# Mutating an antibody against mycothiol acetyltransferase

Mycothiol acetyltransferase is the enzyme that completes the synthesis of mycothiol, a protective thiol of actinobacteria. The site considered here consists of surface loops and parts of the neighboring helices, and the binder is an antibody Fv.

Target sequence: MSGLLVRRAEPADFPTVARLTVAAYEADGQLKGETGYAPVLADVATRAETGEVLVAADEVTGEVVGAVTFVLPGTPYAELAGPGEAEFRMLAVDPAAQGRGAGAALVGACVARATELGCSAVVICVRSGLAPVARRLYARLGFVRAPEKDWTPLPGVELLGLRLDLTPPA

Starting design: VH: EVQLVESGGGLVQPGGSLRLSCEASEIKFSLYRMNWVRQAPGKGLEWVSIILIDGYTSYADSVKGRFTISRDNSKNTMYLQMNSLRAEDTAVYYCARREGYSNFAFWGQGTLVTVSS VL: QSVLTQPPSVSAAPGQKVTISCSGSSSKFRYRRISWYQQLPGTAPKLLIYDNKYRPSGIPDRFSGSKSGTSATLGITGLQTGDEADYYCGTHDKKVGAIVFGGGTKLTVL

Modelled complex:
Amino acid sequence: MSGLLVRRAEPADFPTVARLTVAAYEADGQLKGETGYAPVLADVATRAETGEVLVAADEVTGEVVGAVTFVLPGTPYAELAGPGEAEFRMLAVDPAAQGRGAGAALVGACVARATELGCSAVVICVRSGLAPVARRLYARLGFVRAPEKDWTPLPGVELLGLRLDLTPPA
Amino acid sequence: EVQLVESGGGLVQPGGSLRLSCEASEIKFSLYRMNWVRQAPGKGLEWVSIILIDGYTSYADSVKGRFTISRDNSKNTMYLQMNSLRAEDTAVYYCARREGYSNFAFWGQGTLVTVSS
Amino acid sequence: QSVLTQPPSVSAAPGQKVTISCSGSSSKFRYRRISWYQQLPGTAPKLLIYDNKYRPSGIPDRFSGSKSGTSATLGITGLQTGDEADYYCGTHDKKVGAIVFGGGTKLTVL
């Protein structure tokens, strides 16, 4: 595997995270329509103030190739997580860096963080009809359908809820 | 401390216009979806409109085309412009903020709109 | 008929238990998250239960919520005269941002 390090984003990373997140969403066709969602994706500084932004970076060059936003219930970016759950959103891998396992590394870090905090589950959503690679990744990592977490944030944007139950310590 | 305060209600003739305001005390107002919910006298709750953080708006069918929701994040204020008012628009209008997707955790005290000749 | 149906009224004596039902006719109801609101006379609504079963901070545990199939239930134990209020269920709708409320249930404490 290509030596990737997952770490917390620093302010110097924010322009790169903004750029790659918008690019990844555009490449998946997730920004088609009239909404101003690209500016929401690009506002990494605000997300880092209210959640945890993680990056996947090349261990040799330091190049950031992926990002994800990890959030807890009661914070502005948490949409699905109930008490005792964690949530992540805005998983993005630079389209030019596909095949390096950055998505799996970032999701694994979110699961590890939720476990460290004693959470009972991680919840997420994926866009219906899009993101087949991400959906396969989540299934491989043990995420299962949580239909009660489904929602429609925008016209024509149907998001399917997924959950990974975490084993409490014995 | 989160406070939501509505203003701008009053008596108006059918066909008239009125603009409601909701001022929020929260510094991070721009990060939240904001809603209007109304309650006609002696009746139940009716969702009216939402404005999202990206500026998208949605309306109940009963008010679509007549009401316009907007926000000014620099003033921590949401507005409801109500045009072509009808007697059935008579209600207490609440501003409400969600926590997460599905619930209204915070409500203002409401402002009364009366549409009568 | 409304998407969410509640009985118009229920009553019980102080100290007793009461339940208030909320039924949906849409095939999507089983996937929806139900919230419950208390409205005391002359006041704004207050959130009691969200996501079917969770209580916000400050809501006593004698209020409970559950959901099964196309029906949701608010339970209130140890009834107090101060619980006399209107109770509404609500859920999100397929229309972006919309919330559908039940018609409300008046609780009388005798």

Every structure and binding outcome here comes from computation rather than experiment. Numbering is sequential along each chain, with no antibody scheme. Binder residues are marked heavy or light, and all others belong to the target.

In the starting model, heavy Lys28 and heavy Arg33 form salt bridges with target Glu49 and Glu79, respectively. Heavy Leu31 rests against Thr46, Pro76 and Tyr77, and heavy Tyr101 against Trp151. Each new design is made from and compared with the best so far, called the working design.

## Heavy L52F + light Y54M

Would ordering this pair give a better binder? No, the prediction is a far worse one.

Heavy Leu52 only grazes target Pro153 and Leu154, while light Tyr54 lies against Pro83. The mutant cannot be placed reliably on the target. Phenylalanine may crowd the loop, or methionine may suit proline less than a flat ring does, but the two effects cannot be separated.

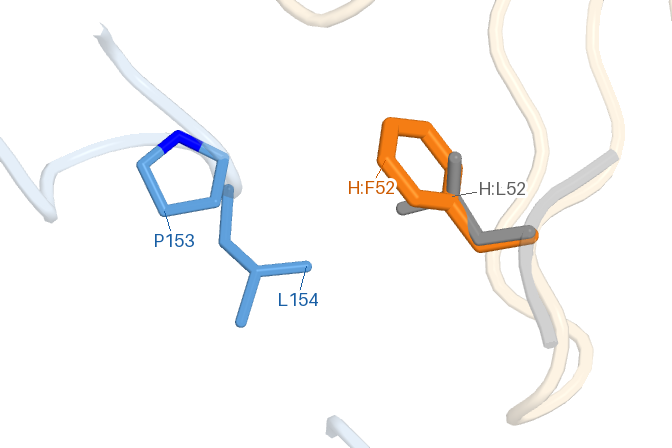
Heavy L52F is overlaid on the earlier pose near target Pro153 and Leu154, with the old side chain gray, the new one orange and target residues blue. In every panel, a dashed line is a polar contact in that particular model; only those that persist from model to model count as bonds in the text.

## Heavy F29V + heavy Y101F

Could these mutations strengthen binding? No, they are predicted to reduce it sharply.

Heavy Phe29 has no persistent target contact, and heavy Tyr101 leans on Trp151. No dependable binding geometry emerges for the mutant. Since phenylalanine retains the aromatic ring, the old contacts do not explain the loss.

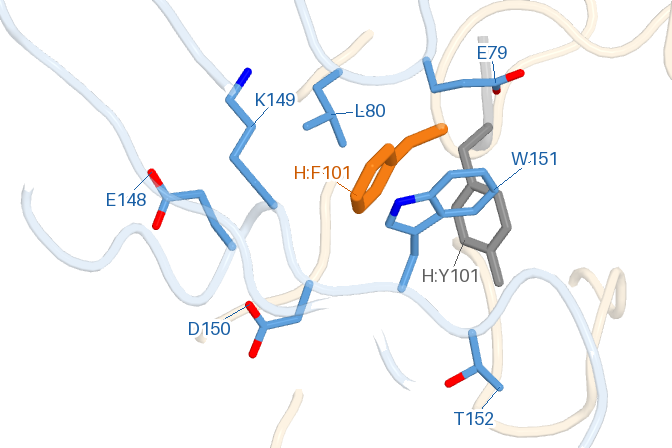
Heavy Y101F is shown with target Glu79, Leu80 and Trp151.

## Heavy S58L + light G97A

Is binding up, down or flat after this pair? Predicted binding is up, and this becomes the working design.

Neither original residue touches the target consistently. Heavy Leu58 now reaches Pro155, and light Ala97 fits against Thr152, Leu154 and Pro155. Elsewhere, heavy Leu52 settles onto Leu154 and heavy Tyr101 gains hydrogen bonds to Glu79 and Glu148, while heavy Tyr56 leaves Pro155. Both mutations add nonpolar surface beside a largely hydrophobic loop, which plausibly explains their joint benefit.

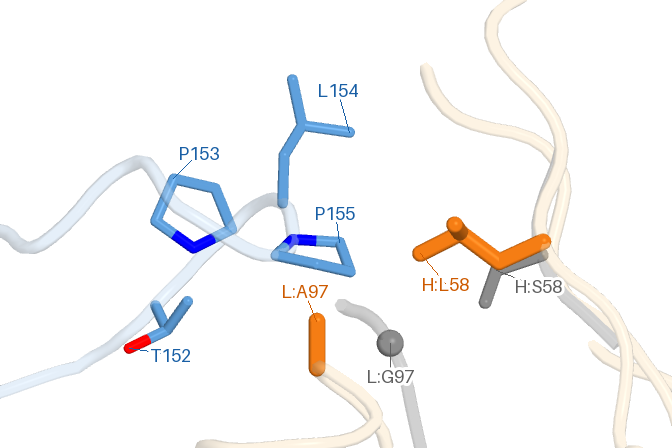
Light G97A and heavy S58L appear beside target Thr152 through Pro155.

## Heavy L31K + light Y31K

What happens to binding with these two lysines? It is expected to deteriorate greatly.

Heavy Leu31 ordinarily nestles among target Thr46, Pro76 and Tyr77, and light Tyr31 covers Pro147. The mutant's placement is uncertain. A likely difficulty is that lysine brings charge to uncharged surfaces, where shedding its surrounding water is costly.

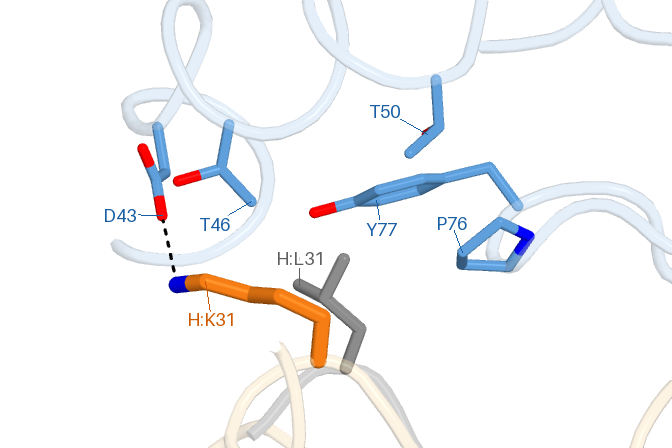
Heavy L31K is shown with target Thr46, Pro76 and Tyr77.

## Heavy K28Q + heavy Y32I + heavy Y56R + heavy Y101I

Is this variant a tighter or looser binder than the working design? It is modelled as much looser.

Heavy Gln28 gives up the salt bridge to target Glu49, and heavy Ile32 loses Pro76. Heavy Ile101 still touches Glu79 and Trp151 but lacks the tyrosine's Leu80 contact and hydrogen bonds. Light Lys94 also loses its salt bridge to Asp150. Heavy Arg56 forms a new one with Glu34, apparently too little compensation.

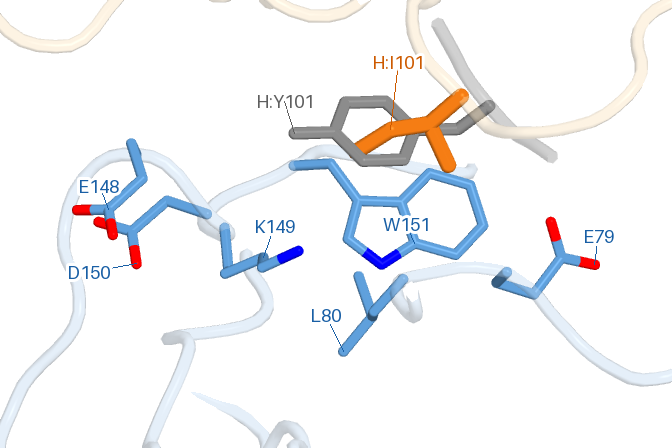
Heavy Y101I appears among target Glu79, Leu80 and Glu148 through Trp151.

## Heavy Y32W + heavy Y101F

Would these aromatic swaps give a better binder? No, the prediction is a roughly equivalent one, so neither is carried forward.

Heavy Trp32 keeps target Pro76 and extends to Thr75. Heavy Phe101 retains Leu80, Trp151 and the main-chain bonding to Glu79, and adds Lys149. Without a hydroxyl, it loses the hydrogen bonds to the Glu148 and Asp150 backbones. Those bonds may be dispensable, or the added packing may offset them.

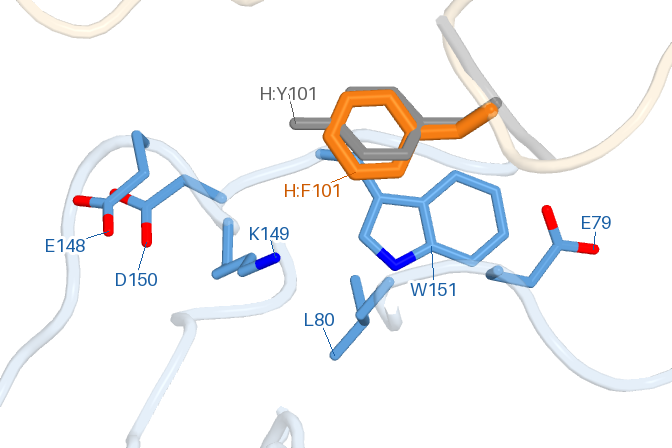
Heavy Y101F is drawn with target Glu79, Leu80 and Glu148 through Trp151.

## Heavy R33L + heavy Y101F

Could this combination boost binding? No, computed binding falls steeply.

Heavy Arg33 pairs with target Glu79 and lies against Trp151, both of which heavy Tyr101 also contacts. The mutant yields no trustworthy complex. Leucine cannot form the salt bridge, and heavy Y101F is tolerated in the previous design, so suspicion falls on heavy R33L, though it is not tested alone.

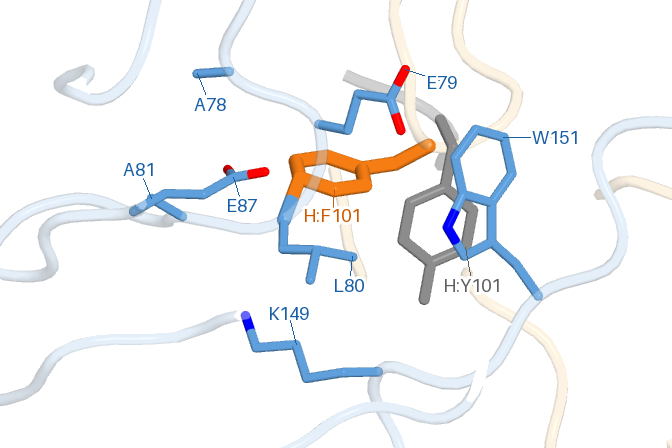
Heavy Y101F is shown near target Glu79, Leu80, Lys149 and Trp151.

## Heavy R33V + heavy D54M + heavy L58Y + light K94A

Does binding go up, go down or stay flat? It goes far down in the prediction.

Heavy Val33 no longer reaches target Glu79 or Trp151, and light Ala94 trades the Asp150 salt bridge for contact with Thr152. Heavy Met54 spreads from Gly36 to Tyr37 and Leu154, while heavy Tyr58 adds Leu154 to Pro155. Heavy Arg98 picks up Glu79, but heavy Tyr101 loses hydrogen bonds. Extra nonpolar contact seems unable to replace the original polar network.

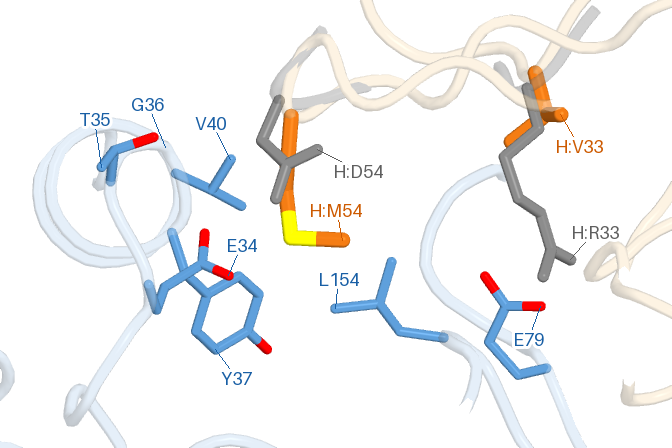
Heavy D54M and heavy R33V appear with target Gly36, Tyr37, Glu79 and Leu154.

## Heavy Y32H + light Y50D

What happens when these two tyrosines are replaced? Predicted binding deteriorates severely.

Heavy Tyr32 rests on target Pro76, and light Tyr50, a framework residue, on Pro83. The new contacts cannot be established. Aromatic faces generally pack well against proline, so the smaller, more polar replacements, especially charged aspartate, may cover these rings poorly.

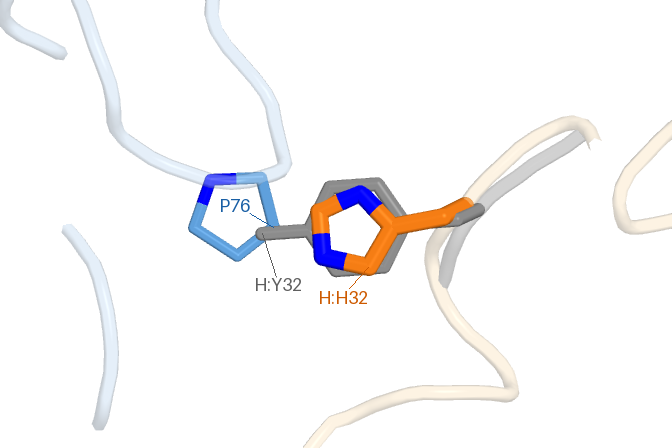
Heavy Y32H is shown beside target Pro76.

## Heavy E99Q + heavy Y101F + heavy N103Y + light R33L

Does this variant bind more tightly or more loosely? It is predicted to bind more tightly, and all four mutations enter the working design.

Heavy Gln99 keeps target Gly74 and adds a hydrogen bond to the Thr75 backbone. Its amide can donate such bonds, which charged glutamate cannot. Light Arg33 bonds to the Leu80 backbone but sits near the positive Lys149, whereas light Leu33 lies against Glu148, presumably relieving repulsion.

Heavy Phe101 sheds the hydroxyl bonds but contacts Leu80, Lys149 and Trp151 and keeps its backbone pairing with Glu79. Heavy position 103 makes no lasting contact before or after. No single mutation can take the credit.

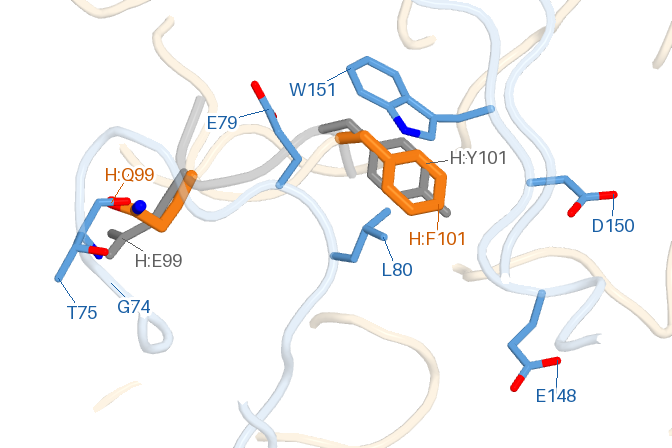
Heavy Y101F and heavy E99Q appear with target Gly74, Thr75, Glu79 and Trp151.

## Heavy L31Y + heavy D54L + light Y54K + light H92N

Would ordering this set give a better binder? No, a much worse one is expected.

All four original residues touch the target: heavy Leu31 around Pro76, heavy Asp54 at Gly36, light Tyr54 at Pro83, and light His92 at Trp151 and Thr152, with a hydrogen bond to the latter's backbone. With no reliable mutant complex, crowding, misplaced charge and lost bonding all remain possible causes.

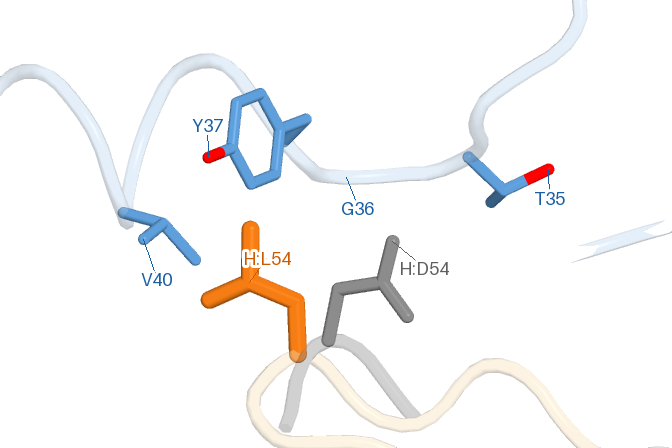
Heavy D54L is overlaid on the earlier pose near target Thr35, Gly36, Tyr37 and Val40.

## Heavy Y32W + heavy Y56S

Could this pair increase affinity? No, predicted affinity stays about level, and the working design is unchanged.

Heavy Trp32 again adds target Thr75 to Pro76. Heavy Ser56 touches Leu154, where the tyrosine now has no stable contact. However, heavy Gln99 loses its Thr75 hydrogen bond and heavy Arg33 leaves Trp151, so gains and losses may cancel.

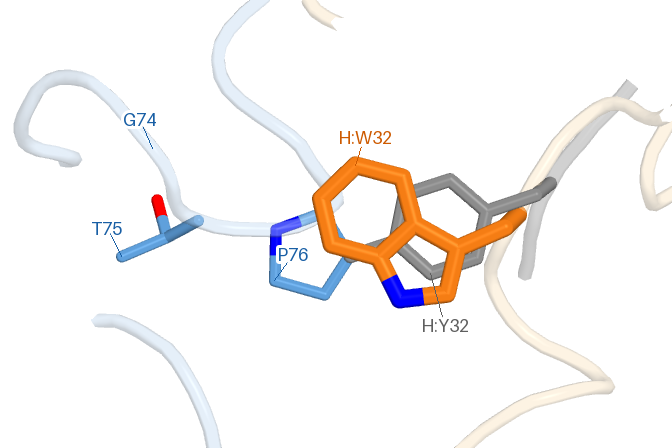
Heavy Y32W is shown with target Gly74, Thr75 and Pro76.

## Heavy L31V + heavy Y32D + heavy Y56D + light Y31P

Is binding up, down or flat with these four? Computed binding is down by a wide margin.

The mutant has no well-defined position on the target. Valine shortens heavy Leu31 and aspartate replaces the ring of heavy Tyr32, probably uncovering target Pro76. Proline removes the light Tyr31 ring from Pro147 and may distort the binder's loop. Heavy Tyr56 has no regular contact to lose.

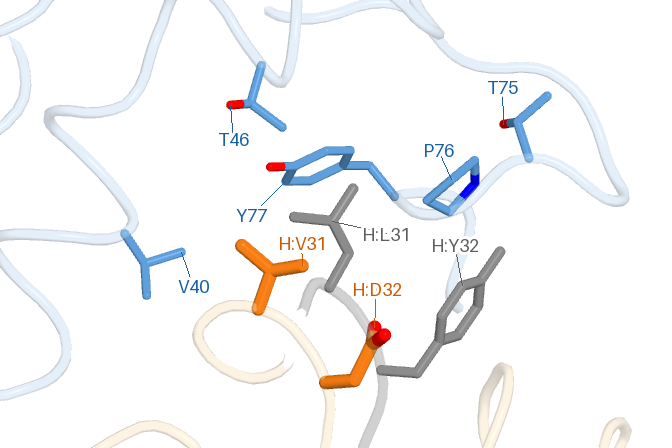
Heavy L31V and heavy Y32D appear with target Thr46, Pro76 and Tyr77.

## Heavy F29V + heavy Y32W

What happens to binding with this pair? It is predicted to stay about level, and the pair is not kept.

Heavy Val29, like the phenylalanine, stays off the target, while heavy Trp32 spans Thr75 and Pro76. Heavy Arg33 gains a bond to the Pro76 backbone but approaches the positive Arg89. Heavy Leu31 loses Tyr77, and heavy Gln99 its Thr75 bond.

This design contains both heavy Val29 and heavy Phe101, which together fare very badly in the starting antibody. Their effect therefore seems to depend on the surrounding sequence.

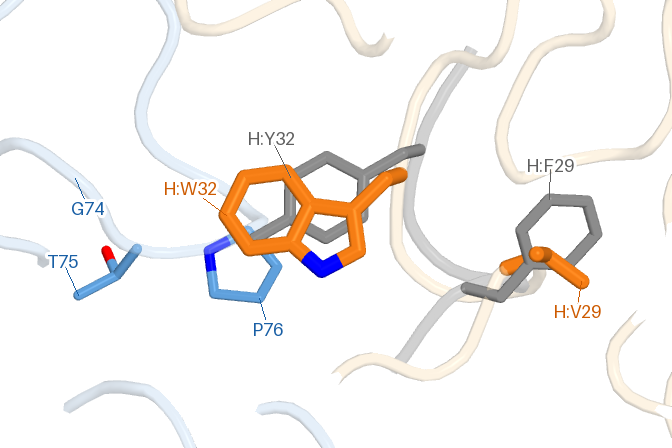
Heavy Y32W and heavy F29V are drawn with target Gly74 through Pro76.

## Heavy Y32G + heavy R33K + heavy F101L + light Y31E

Is this a tighter or looser binder than the working design? It is far looser in the model.

Heavy Gly32 abandons target Pro76. Heavy Lys33 preserves the Glu79 salt bridge but loses Trp151. Heavy Leu101 keeps the ring's packing partners without the backbone bond to Glu79, and light Glu31 still touches Pro147. Preserving charge or hydrophobicity may be insufficient when shape changes, though the lost rings at the two prolines could also be responsible.

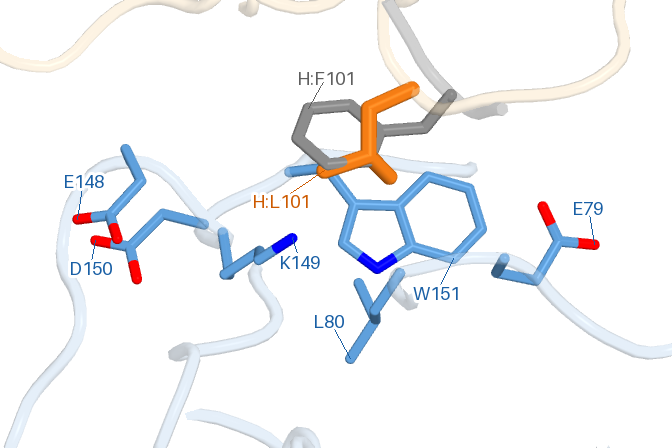
Heavy F101L appears among target Glu79, Leu80, Lys149 and Trp151.

## Heavy Q99L + heavy F101Y + light L33R + light A97G

Would these mutations give a better binder? No, the prediction is a worse one.

Heavy Leu99 keeps target Gly74 but loses the Thr75 hydrogen bond. Light Arg33 regains its Leu80 bond along with its proximity to Lys149, and light Gly97 only brushes Thr152 and Pro153. Heavy Tyr101 restores the bonds to Glu148 and Asp150, which apparently do not outweigh the losses.

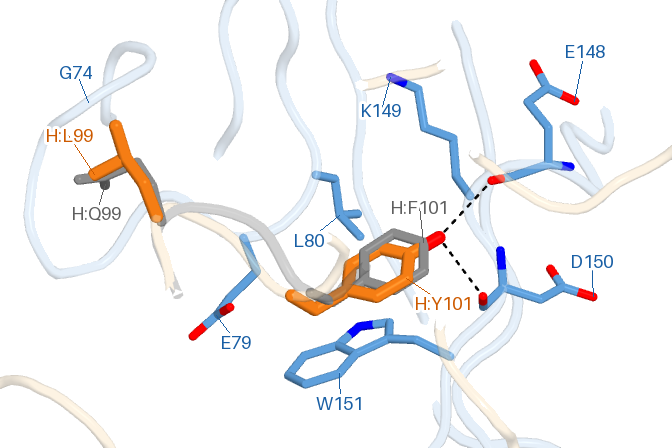
Heavy F101Y and heavy Q99L are shown with target Gly74, Glu79, Glu148 and Asp150.

## The best design overall

The best design carries heavy S58L + heavy E99Q + heavy Y101F + heavy N103Y + light R33L + light G97A. It is predicted to bind far better than the start, with a confidently modelled interface.

Final design: VH: EVQLVESGGGLVQPGGSLRLSCEASEIKFSLYRMNWVRQAPGKGLEWVSIILIDGYTLYADSVKGRFTISRDNSKNTMYLQMNSLRAEDTAVYYCARRQGFSYFAFWGQGTLVTVSS VL: QSVLTQPPSVSAAPGQKVTISCSGSSSKFRYRLISWYQQLPGTAPKLLIYDNKYRPSGIPDRFSGSKSGTSATLGITGLQTGDEADYYCGTHDKKVAAIVFGGGTKLTVL

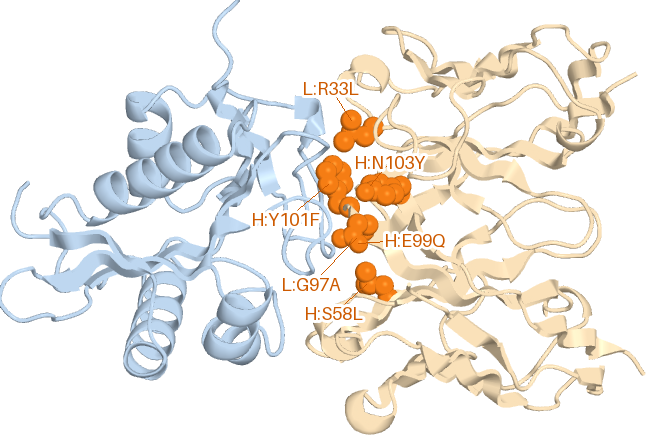
The whole complex shows the target in pale blue and the binder in pale orange, with side chains that differ from the start as orange spheres.

## What this target wants

The predictions favor a core built around target Glu79 and Trp151: arginine at heavy 33 for both charge pairing and packing, and an aromatic ring at heavy 101, whose hydroxyl appears optional. They also favor keeping the target's prolines covered, with heavy Leu31 and tyrosine or tryptophan at heavy 32 on Pro76, light Tyr50 and light Tyr54 on Pro83, and light Tyr31 on Pro147.

Predicted gains accompany nonpolar side chains at heavy 58 and light 97 near Pro155, a hydrogen-bonding amide at heavy 99 near Thr75, and a neutral residue at light 33 near Lys149. Light His92 and light Lys94 supply polar partners for Thr152 and Asp150.

The predictions disfavor placing charges against the prolines, shrinking the core side chains and trading salt bridges for nonpolar contact. Because every design changes several residues, these preferences are inferences from groups of mutations.